Student: The target is a glutaredoxin family protein: MADKNVTVYSTQTCPYCKMVKEFLKENGVAFKEVDVAADPKEAEALVARTGQMGVPQIDIDGDVVVGFDKDKLKKKLGL

The starting nanobody, numbered sequentially, is: EVQLVESGGGLVQAGGSLRLSCVASGISVDDMAVAWYRQPPGNERDWVATIDLDTINYADSVKGRFTVSRDNAKNTLYLQMNSLEPEDTATYYCWDINSFIWGQGTLVTVSS

Predicted complex (target, then binder):
């Protein structure tokens, strides 16, 4: 099983971010969290990479899924 | 349908003040994580400020001059801009980070 470096970009009030985190936990996927409202420099770096400010965005080994897209997440995570 | 409408832009002399409004409909401002962005003429969008619950952050270029706030009764977010400089000239947007919704923008022009 290949290790993945997974980062979830979220806010405290984001319901889909909560759903993404629950999905990853249910599938045994370790992840880091970045609160884009609390960490503006990380938010700026994310927008520069993806062109999108909104959350959730899920960085999987440098490949970003925008939004809670379960099918894309499964594919990229090998689930 | 969620909508964000910015207003309050205009022409102001350097050193002046403006207050921008972002009126939300279809969503409560309590449920929003709002970022203010600006796009200077001919340049890319720059982050200005973010407000999420009690967490408020400002870009270094505006810290101490701009203040973001929320009026729940009017379902409106404000960006108070003081000590304006010509470099603050841009179209200002409010954005709900949680829902990927942009406003249409309001133009601020600061003359020297």
């Amino acid at each position: 099983m290949a290790d993945k470096n997974v980062t979830v970009y979220s806010t405290q009030t984001c319901p889909y971010c909560k759903m993404v985190k629950e999905f990853l936990k249910e599938n045994g996927v370790a992840f880091k969290e970045v609160d884009v409202a609390a960490d503006p420099k990380e938010a700026e770096a994310l927008v520069a990479r993806t062109g999108q400010m909104g959350v959730p965005q899920i960085d999987i080994d440098g490949d970003v899924v925008v939004g809670f897209d379960k099918d894309k997440l499964k594919k990229k995570l090998g689930l | 349908e969620v909508q964000l409408v910015e207003s309050g832009g205009g022409l102001v002399q350097a050193g002046g003040s403006l207050r921008l409004s972002c009126v939300a409909s279809g969503i409560s401002v309590d449920d929003m994580a709002v970022a203010w962005y600006r796009q200077p003429p001919g340049n890319e969008r720059d982050w200005v400020a973010t407000i999420d619950l009690d967490t408020i952050n400002y870009a270094d270029s505006v810290k101490g001059r701009f203040t973001v706030s929320r009026d729940n009764a009017k379902n409106t977010l404000y960006l108070q801009m003081n000590s304006l400089e010509p470099e603050d000239t841009a179209t200002y947007y409010c954005w709900d980070i949680n829902s990927f919704i942009w406003g249409q923008g309001t133009l601020v022009t600061v003359s020297s």

Tutor: Every structure and binding outcome here is a computed prediction, not a measurement.

Student: Where does the mutant with Leu53Tyr in CDR2 and Asn98Val and Phe100Arg in CDR3 stand against the start?

Tutor: Far behind in predicted binding, with no reliable pose. Originally, Leu53 touches target Gln12 and Thr13, Asn98 hydrogen-bonds to target Thr11 and Thr13, and Phe100 covers target Gly54, Val55 and Val66. Losing those bonds or charging a greasy patch could hurt, but the swaps aren't separated.

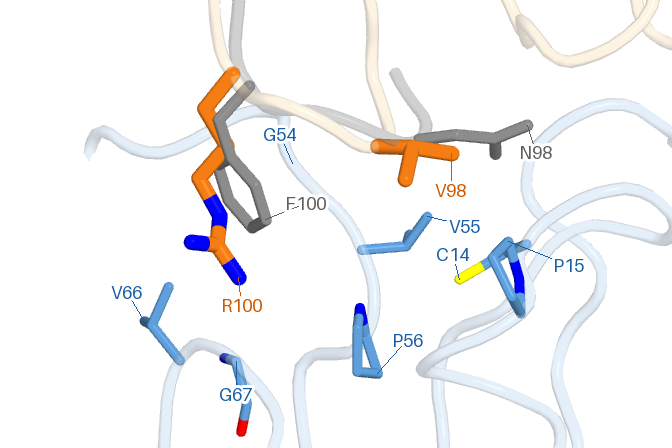
Phe100Arg and Asn98Val near target Cys14, Val55 and Val66, with old side chains gray, new ones orange and target residues blue. Each close-up shows one of several predicted models, with close polar atoms joined by dashes; the text goes by what most predictions agree on, which may be fewer bonds.

Student: Briefly: Thr55Met in CDR2, with Ile97Phe and Phe100Met in CDR3?

Tutor: Predicted binding improves greatly, making this the parent. Phe97 keeps the backbone hydrogen bond to target Val55 and reaches a mostly nonpolar hollow of Thr11, Val36, Ala37, Ala43 and Met53. Binder Met55 adds target Ala37 to its Ala38 contact, while Met100 keeps the old patch and adds target Gln52. Fuller packing probably helps, though the credit is shared.

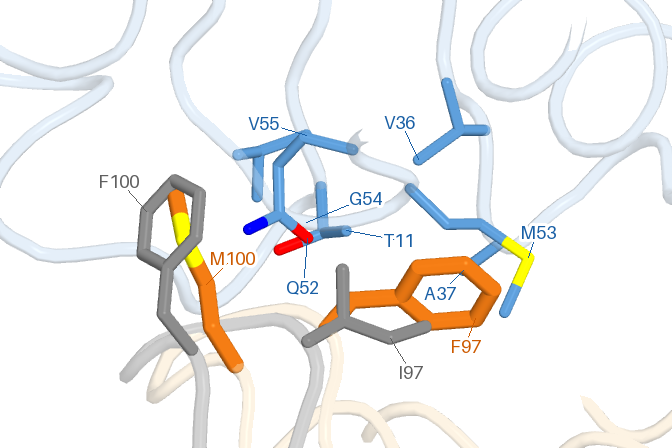
Ile97Phe and Phe100Met beside target Thr11, Val36, Ala37, Met53 and Val55.

Student: Is Met55Ile bad news?

Tutor: Yes, predicted binding falls sharply. Isoleucine still touches target Ala37 and Ala38, but binder Asp52 loses its bond to the target's Gln12 backbone, and Phe97 leaves target Thr11. Branching near the backbone may displace its neighbors.

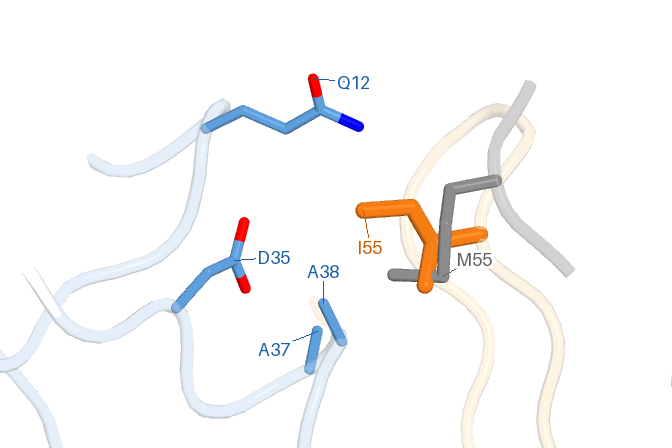
Met55Ile near target Ala37 and Ala38.

Student: Would Asp52Asn in CDR2 improve on the parent?

Tutor: No, it's a large predicted setback, without a dependable pose. Asp52 hydrogen-bonds to target Thr13 and the Gln12 backbone. Neutralizing it should ease repulsion from nearby target Asp35, but those bonds may need a carboxylate's two accepting oxygens.

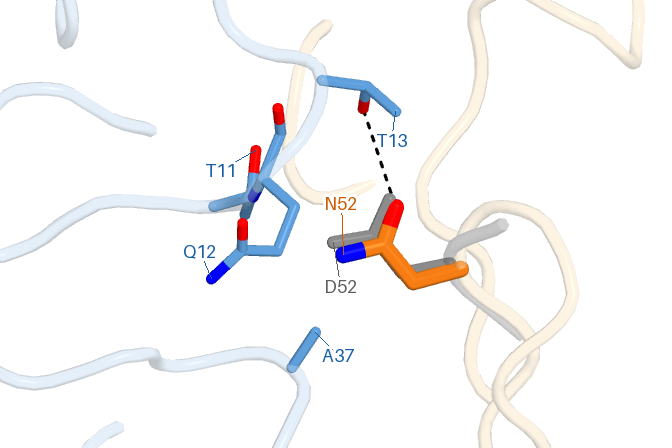
Asp52Asn beside target Gln12 and Thr13.

Student: Asp31Ser in CDR1: good idea or bad?

Tutor: Bad; modelled binding drops. Both residues only graze target Thr13, and binder Leu53 even regains target Gln12, so the contacts don't explain it.

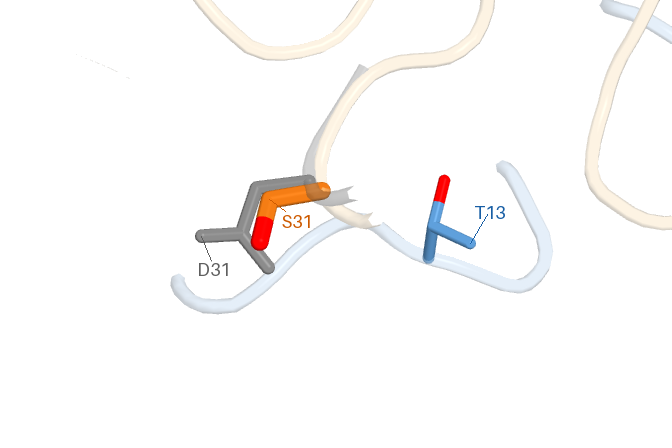
Asp31Ser near target Thr13.

Student: Good or bad for binding: Asp52Gly, Phe97Leu and Asn98Val?

Tutor: Very bad, by prediction, and the placement is uncertain. Glycine and valine can't supply the side-chain hydrogen bonds to target Thr13, and leucine offers the hollow less bulk. Any of them could contribute.

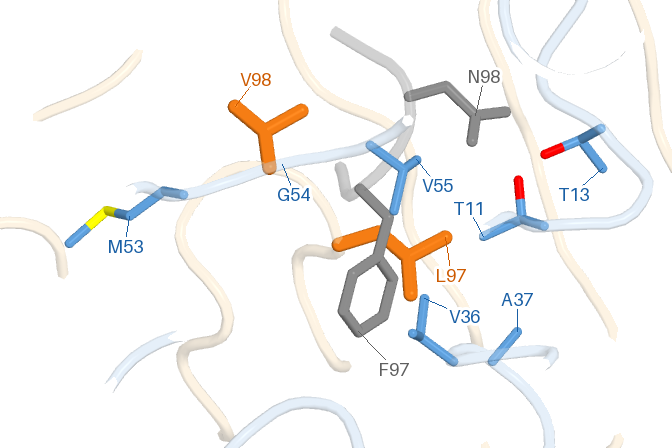
Phe97Leu and Asn98Val near target Thr11, Thr13, Val36 and Met53.

Student: Where does Asn98Asp stand?

Tutor: Far behind the parent in the model, with no trustworthy pose. Asn98 bonds to target Thr11 and Thr13 and rests against Cys14. Aspartate has the same shape but is charged and cannot donate a side-chain hydrogen bond, so the site seems to prefer a neutral amide.

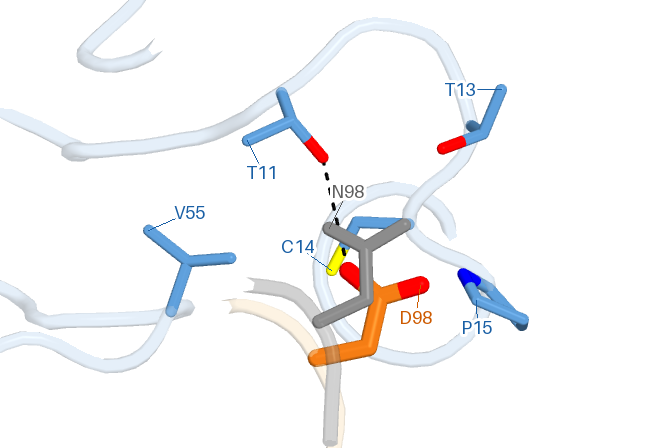
Asn98Asp beside target Thr11, Thr13 and Cys14.

Student: What do Asp31Ser, Asp52Tyr and, in CDR2, Asn57Trp do together?

Tutor: They badly impair predicted binding, leaving the pose unresolved. Large rings replace Asp52, which bonds to target Gln12 and Thr13, and Asn57, which bonds to the target's Ala38 backbone. Crowding is plausible, though Asp31Ser is already unfavorable alone.

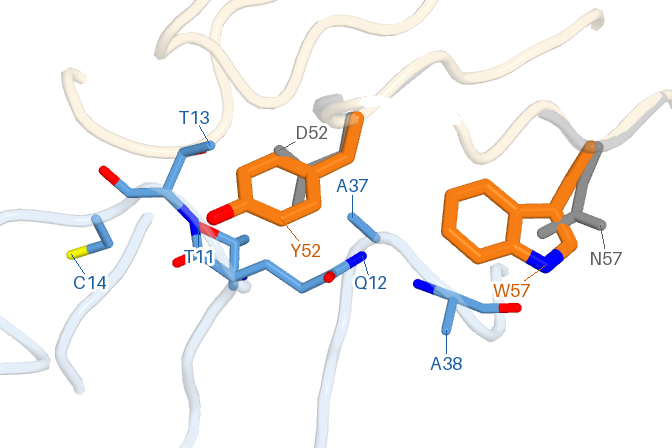
Asn57Trp and Asp52Tyr laid onto the parent's pose, near target Gln12, Thr13 and Ala38.

Student: Is Phe97Gln bad news?

Tutor: Yes, the model strongly disfavors it and settles on no pose. The ring lies among target Val36, Ala37, Ala43 and Met53, where a polar amide would probably pack poorly and find few partners.

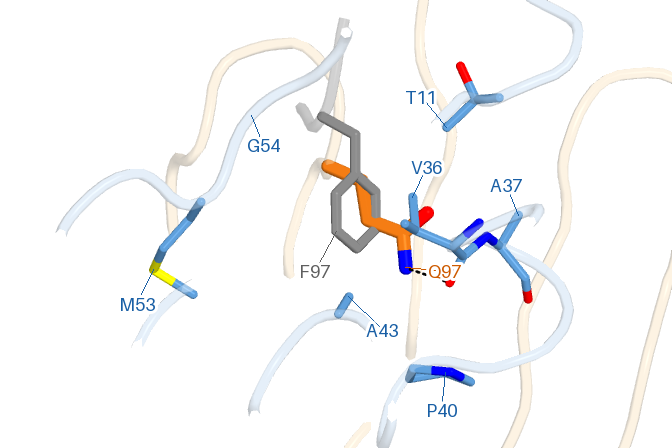
Phe97Gln among target Val36, Ala37, Ala43 and Met53.

Student: Would Thr50Val in CDR2, with Asp52Val and Phe97Pro, be an improvement?

Tutor: No, a major predicted setback, with no credible pose. Thr50 touches target Ala37, and valine is similar in size. But Val52 lacks the bonding oxygens, and proline lacks both the aromatic ring and a backbone NH that could pair with target Val55. Their separate effects are unknown.

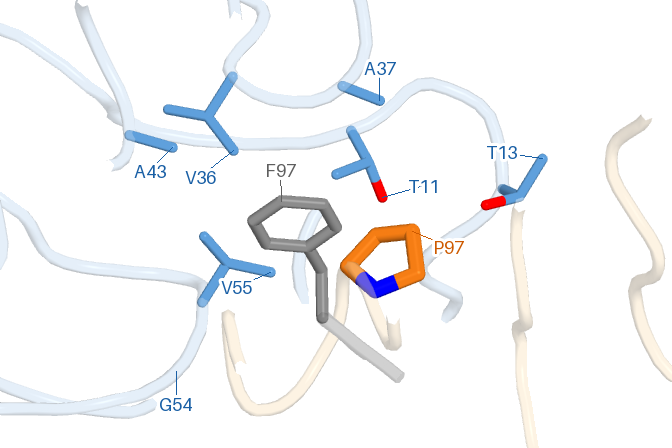
Phe97Pro near target Val36, Ala37 and Val55.

Student: Trp95Phe in CDR3: good idea or bad?

Tutor: Good; predicted affinity rises, and this becomes the parent. Both rings lie against target Met53 and Gly54, while binder Asn57 loses its bond to target Ala38. The smaller ring may fit more easily, but the contacts show no clear reason.

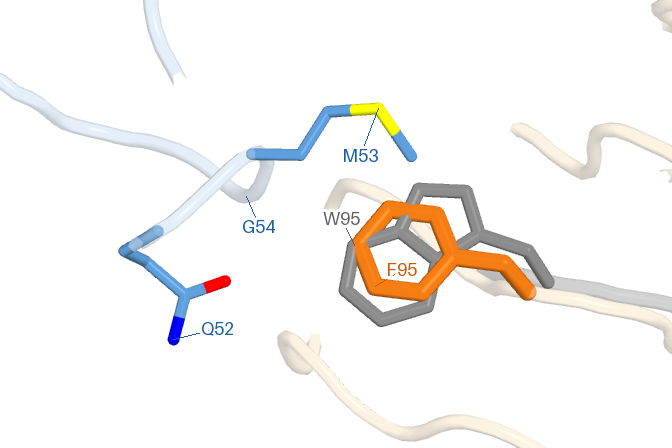
Trp95Phe beside target Met53 and Gly54.

Student: Good or bad: reverting with Phe97Ile?

Tutor: Bad, in the prediction. Isoleucine keeps the backbone bond to target Val55 and touches Gly54 and Val55, but abandons the hollow. Binder Asn57 gains contacts with target Ala37 and Pro40, apparently not enough. This isolates the ring's value.

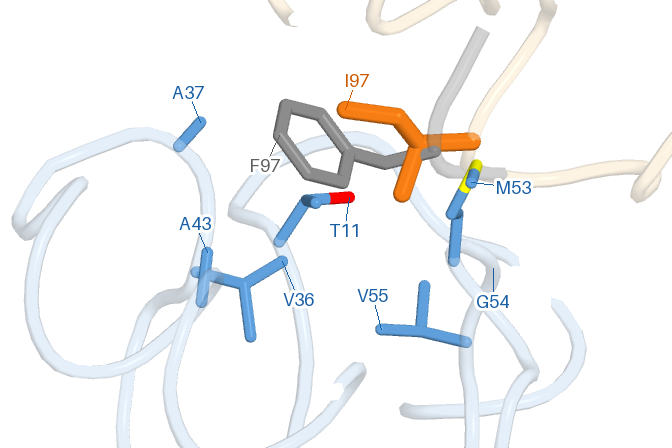
Phe97Ile near target Val36, Ala43, Gly54 and Val55.

Student: Where does Met55Ile stand against this newer parent?

Tutor: Behind in predicted binding. Isoleucine keeps target Ala38 but trades Ala37 for Gln12, and Phe97 also loses Ala37. In both backgrounds, flexible methionine seems to accommodate its neighbors better.

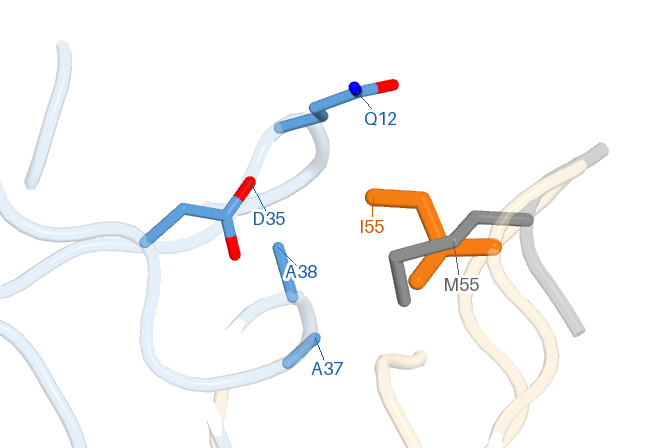
Met55Ile near target Gln12, Ala37 and Ala38.

Student: Briefly: Asp52Gln?

Tutor: It greatly impairs predicted binding. Glutamine keeps the target's Gln12 backbone bond and bonds to Asp35, removing the like-charge pairing. However, it loses target Thr13, and binder Met55 comes off target Ala37 and Ala38. Binder Met32 and Asn98 gain bonds to Thr13, yet the short carboxylate apparently fits better.

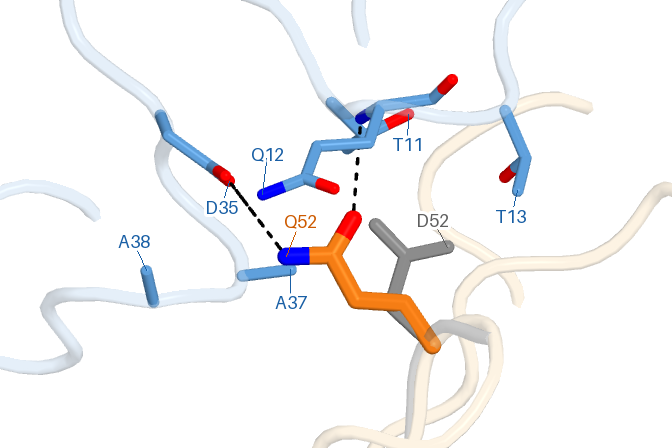
Asp52Gln near target Gln12, Thr13 and Asp35.

Student: Are Asn57Asp, Phe95Leu and Asn98Gly bad news?

Tutor: Yes, a steep predicted loss, with no convincing pose. Asn57 only brushes target Ala37 and Ala38, but leucine removes the ring against target Met53, and glycine removes the amide bonded to target Thr11 and Thr13. Blame can't be divided.

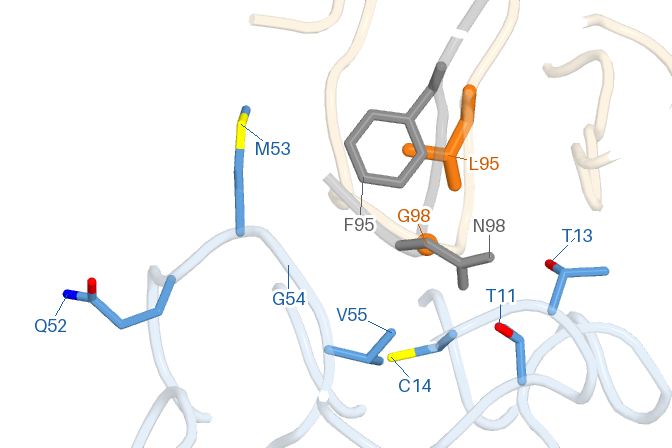
Asn98Gly and Phe95Leu near target Thr11, Thr13 and Met53.

Student: Would Asn98Arg improve matters?

Tutor: No, it's a large predicted setback, and the pose is unclear. Arginine can donate hydrogen bonds, but is probably too long for asparagine's place by target Thr11, Thr13 and Cys14. Neither charge is favored here.

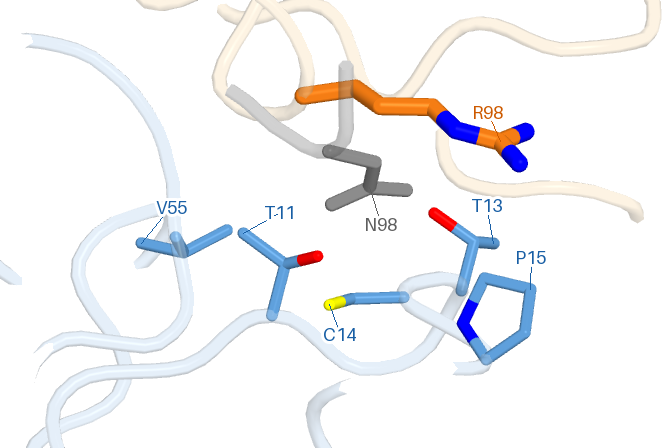
Asn98Arg beside target Thr11, Thr13 and Cys14.

Student: Asp52Asn, Asn57Met and Phe95Tyr: good idea or bad?

Tutor: Bad; modelled binding plunges, and no firm pose emerges. Asp52Asn alone did likewise, perhaps by weakening the bonds to target Gln12 and Thr13. So we learn little about methionine at peripheral position 57, or an added hydroxyl near target Met53.

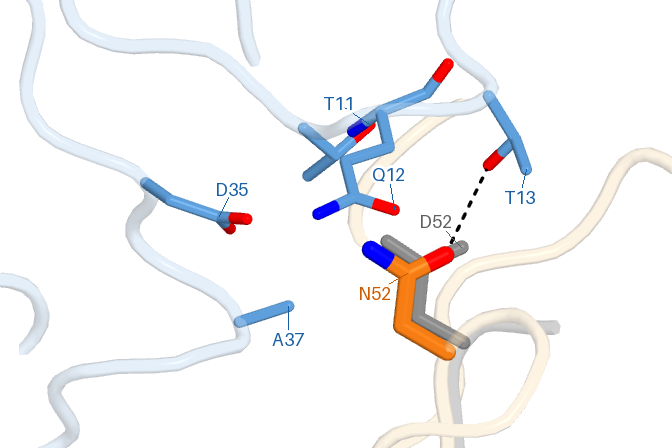
Asp52Asn near target Gln12, Thr13 and Asp35.

Student: Good or bad: Leu53Ala?

Tutor: Good, by prediction, and it is kept. Leucine presses against target Gln12 and Thr13, whereas alanine hardly reaches them. Greasy bulk may be unhelpful beside this polar loop, though lost contact alone doesn't explain the gain.

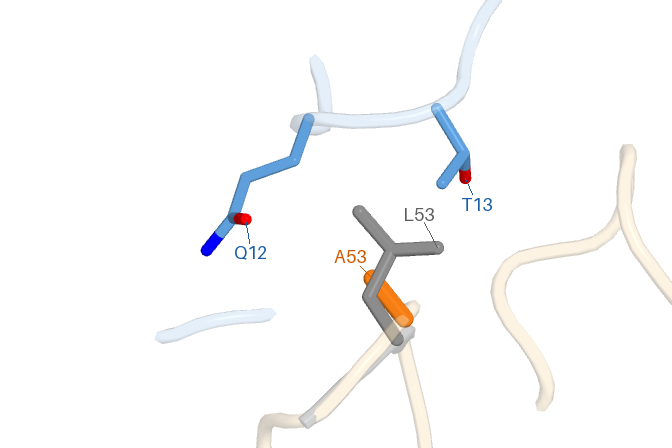
Leu53Ala near target Gln12 and Thr13.

Student: Which design is best overall?

Tutor: That one, with Leu53Ala, Thr55Met, Trp95Phe, Ile97Phe and Phe100Met. It is predicted to bind far better than the start, with a confidently modelled interface: EVQLVESGGGLVQAGGSLRLSCVASGISVDDMAVAWYRQPPGNERDWVATIDADMINYADSVKGRFTVSRDNAKNTLYLQMNSLEPEDTATYYCFDFNSMIWGQGTLVTVSS

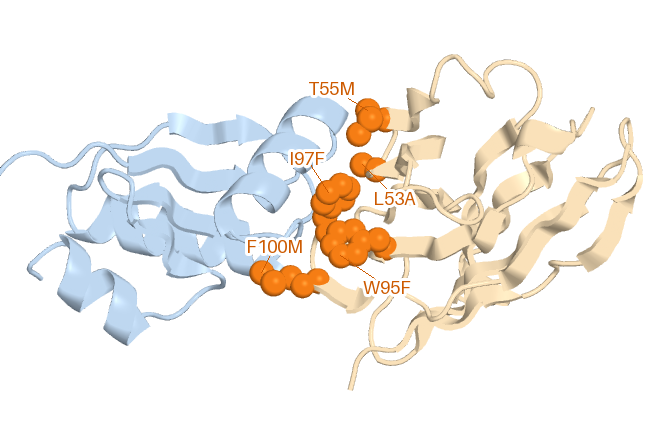
The final complex, with the target pale blue, the binder pale orange and side chains that differ from the start as orange spheres.

Student: What does this target want from a binder?

Tutor: The predictions favor short polar side chains at the target's Thr11 to Cys14 loop: binder Asp52, despite nearby target Asp35, and neutral Asn98. They favor Phe97 filling the nonpolar hollow while its backbone pairs with target Val55, Phe95 against target Met53, and flexible Met55 over target Ala37 and Ala38. Met100 covers target Val55 and Val66, though its own contribution is untested. Alanine is preferred to leucine at binder position 53, and aspartate to serine at 31.

They argue against neutralizing or lengthening binder Asp52, charging position 98, putting a smaller or polar residue at 97, and using branched isoleucine at 55.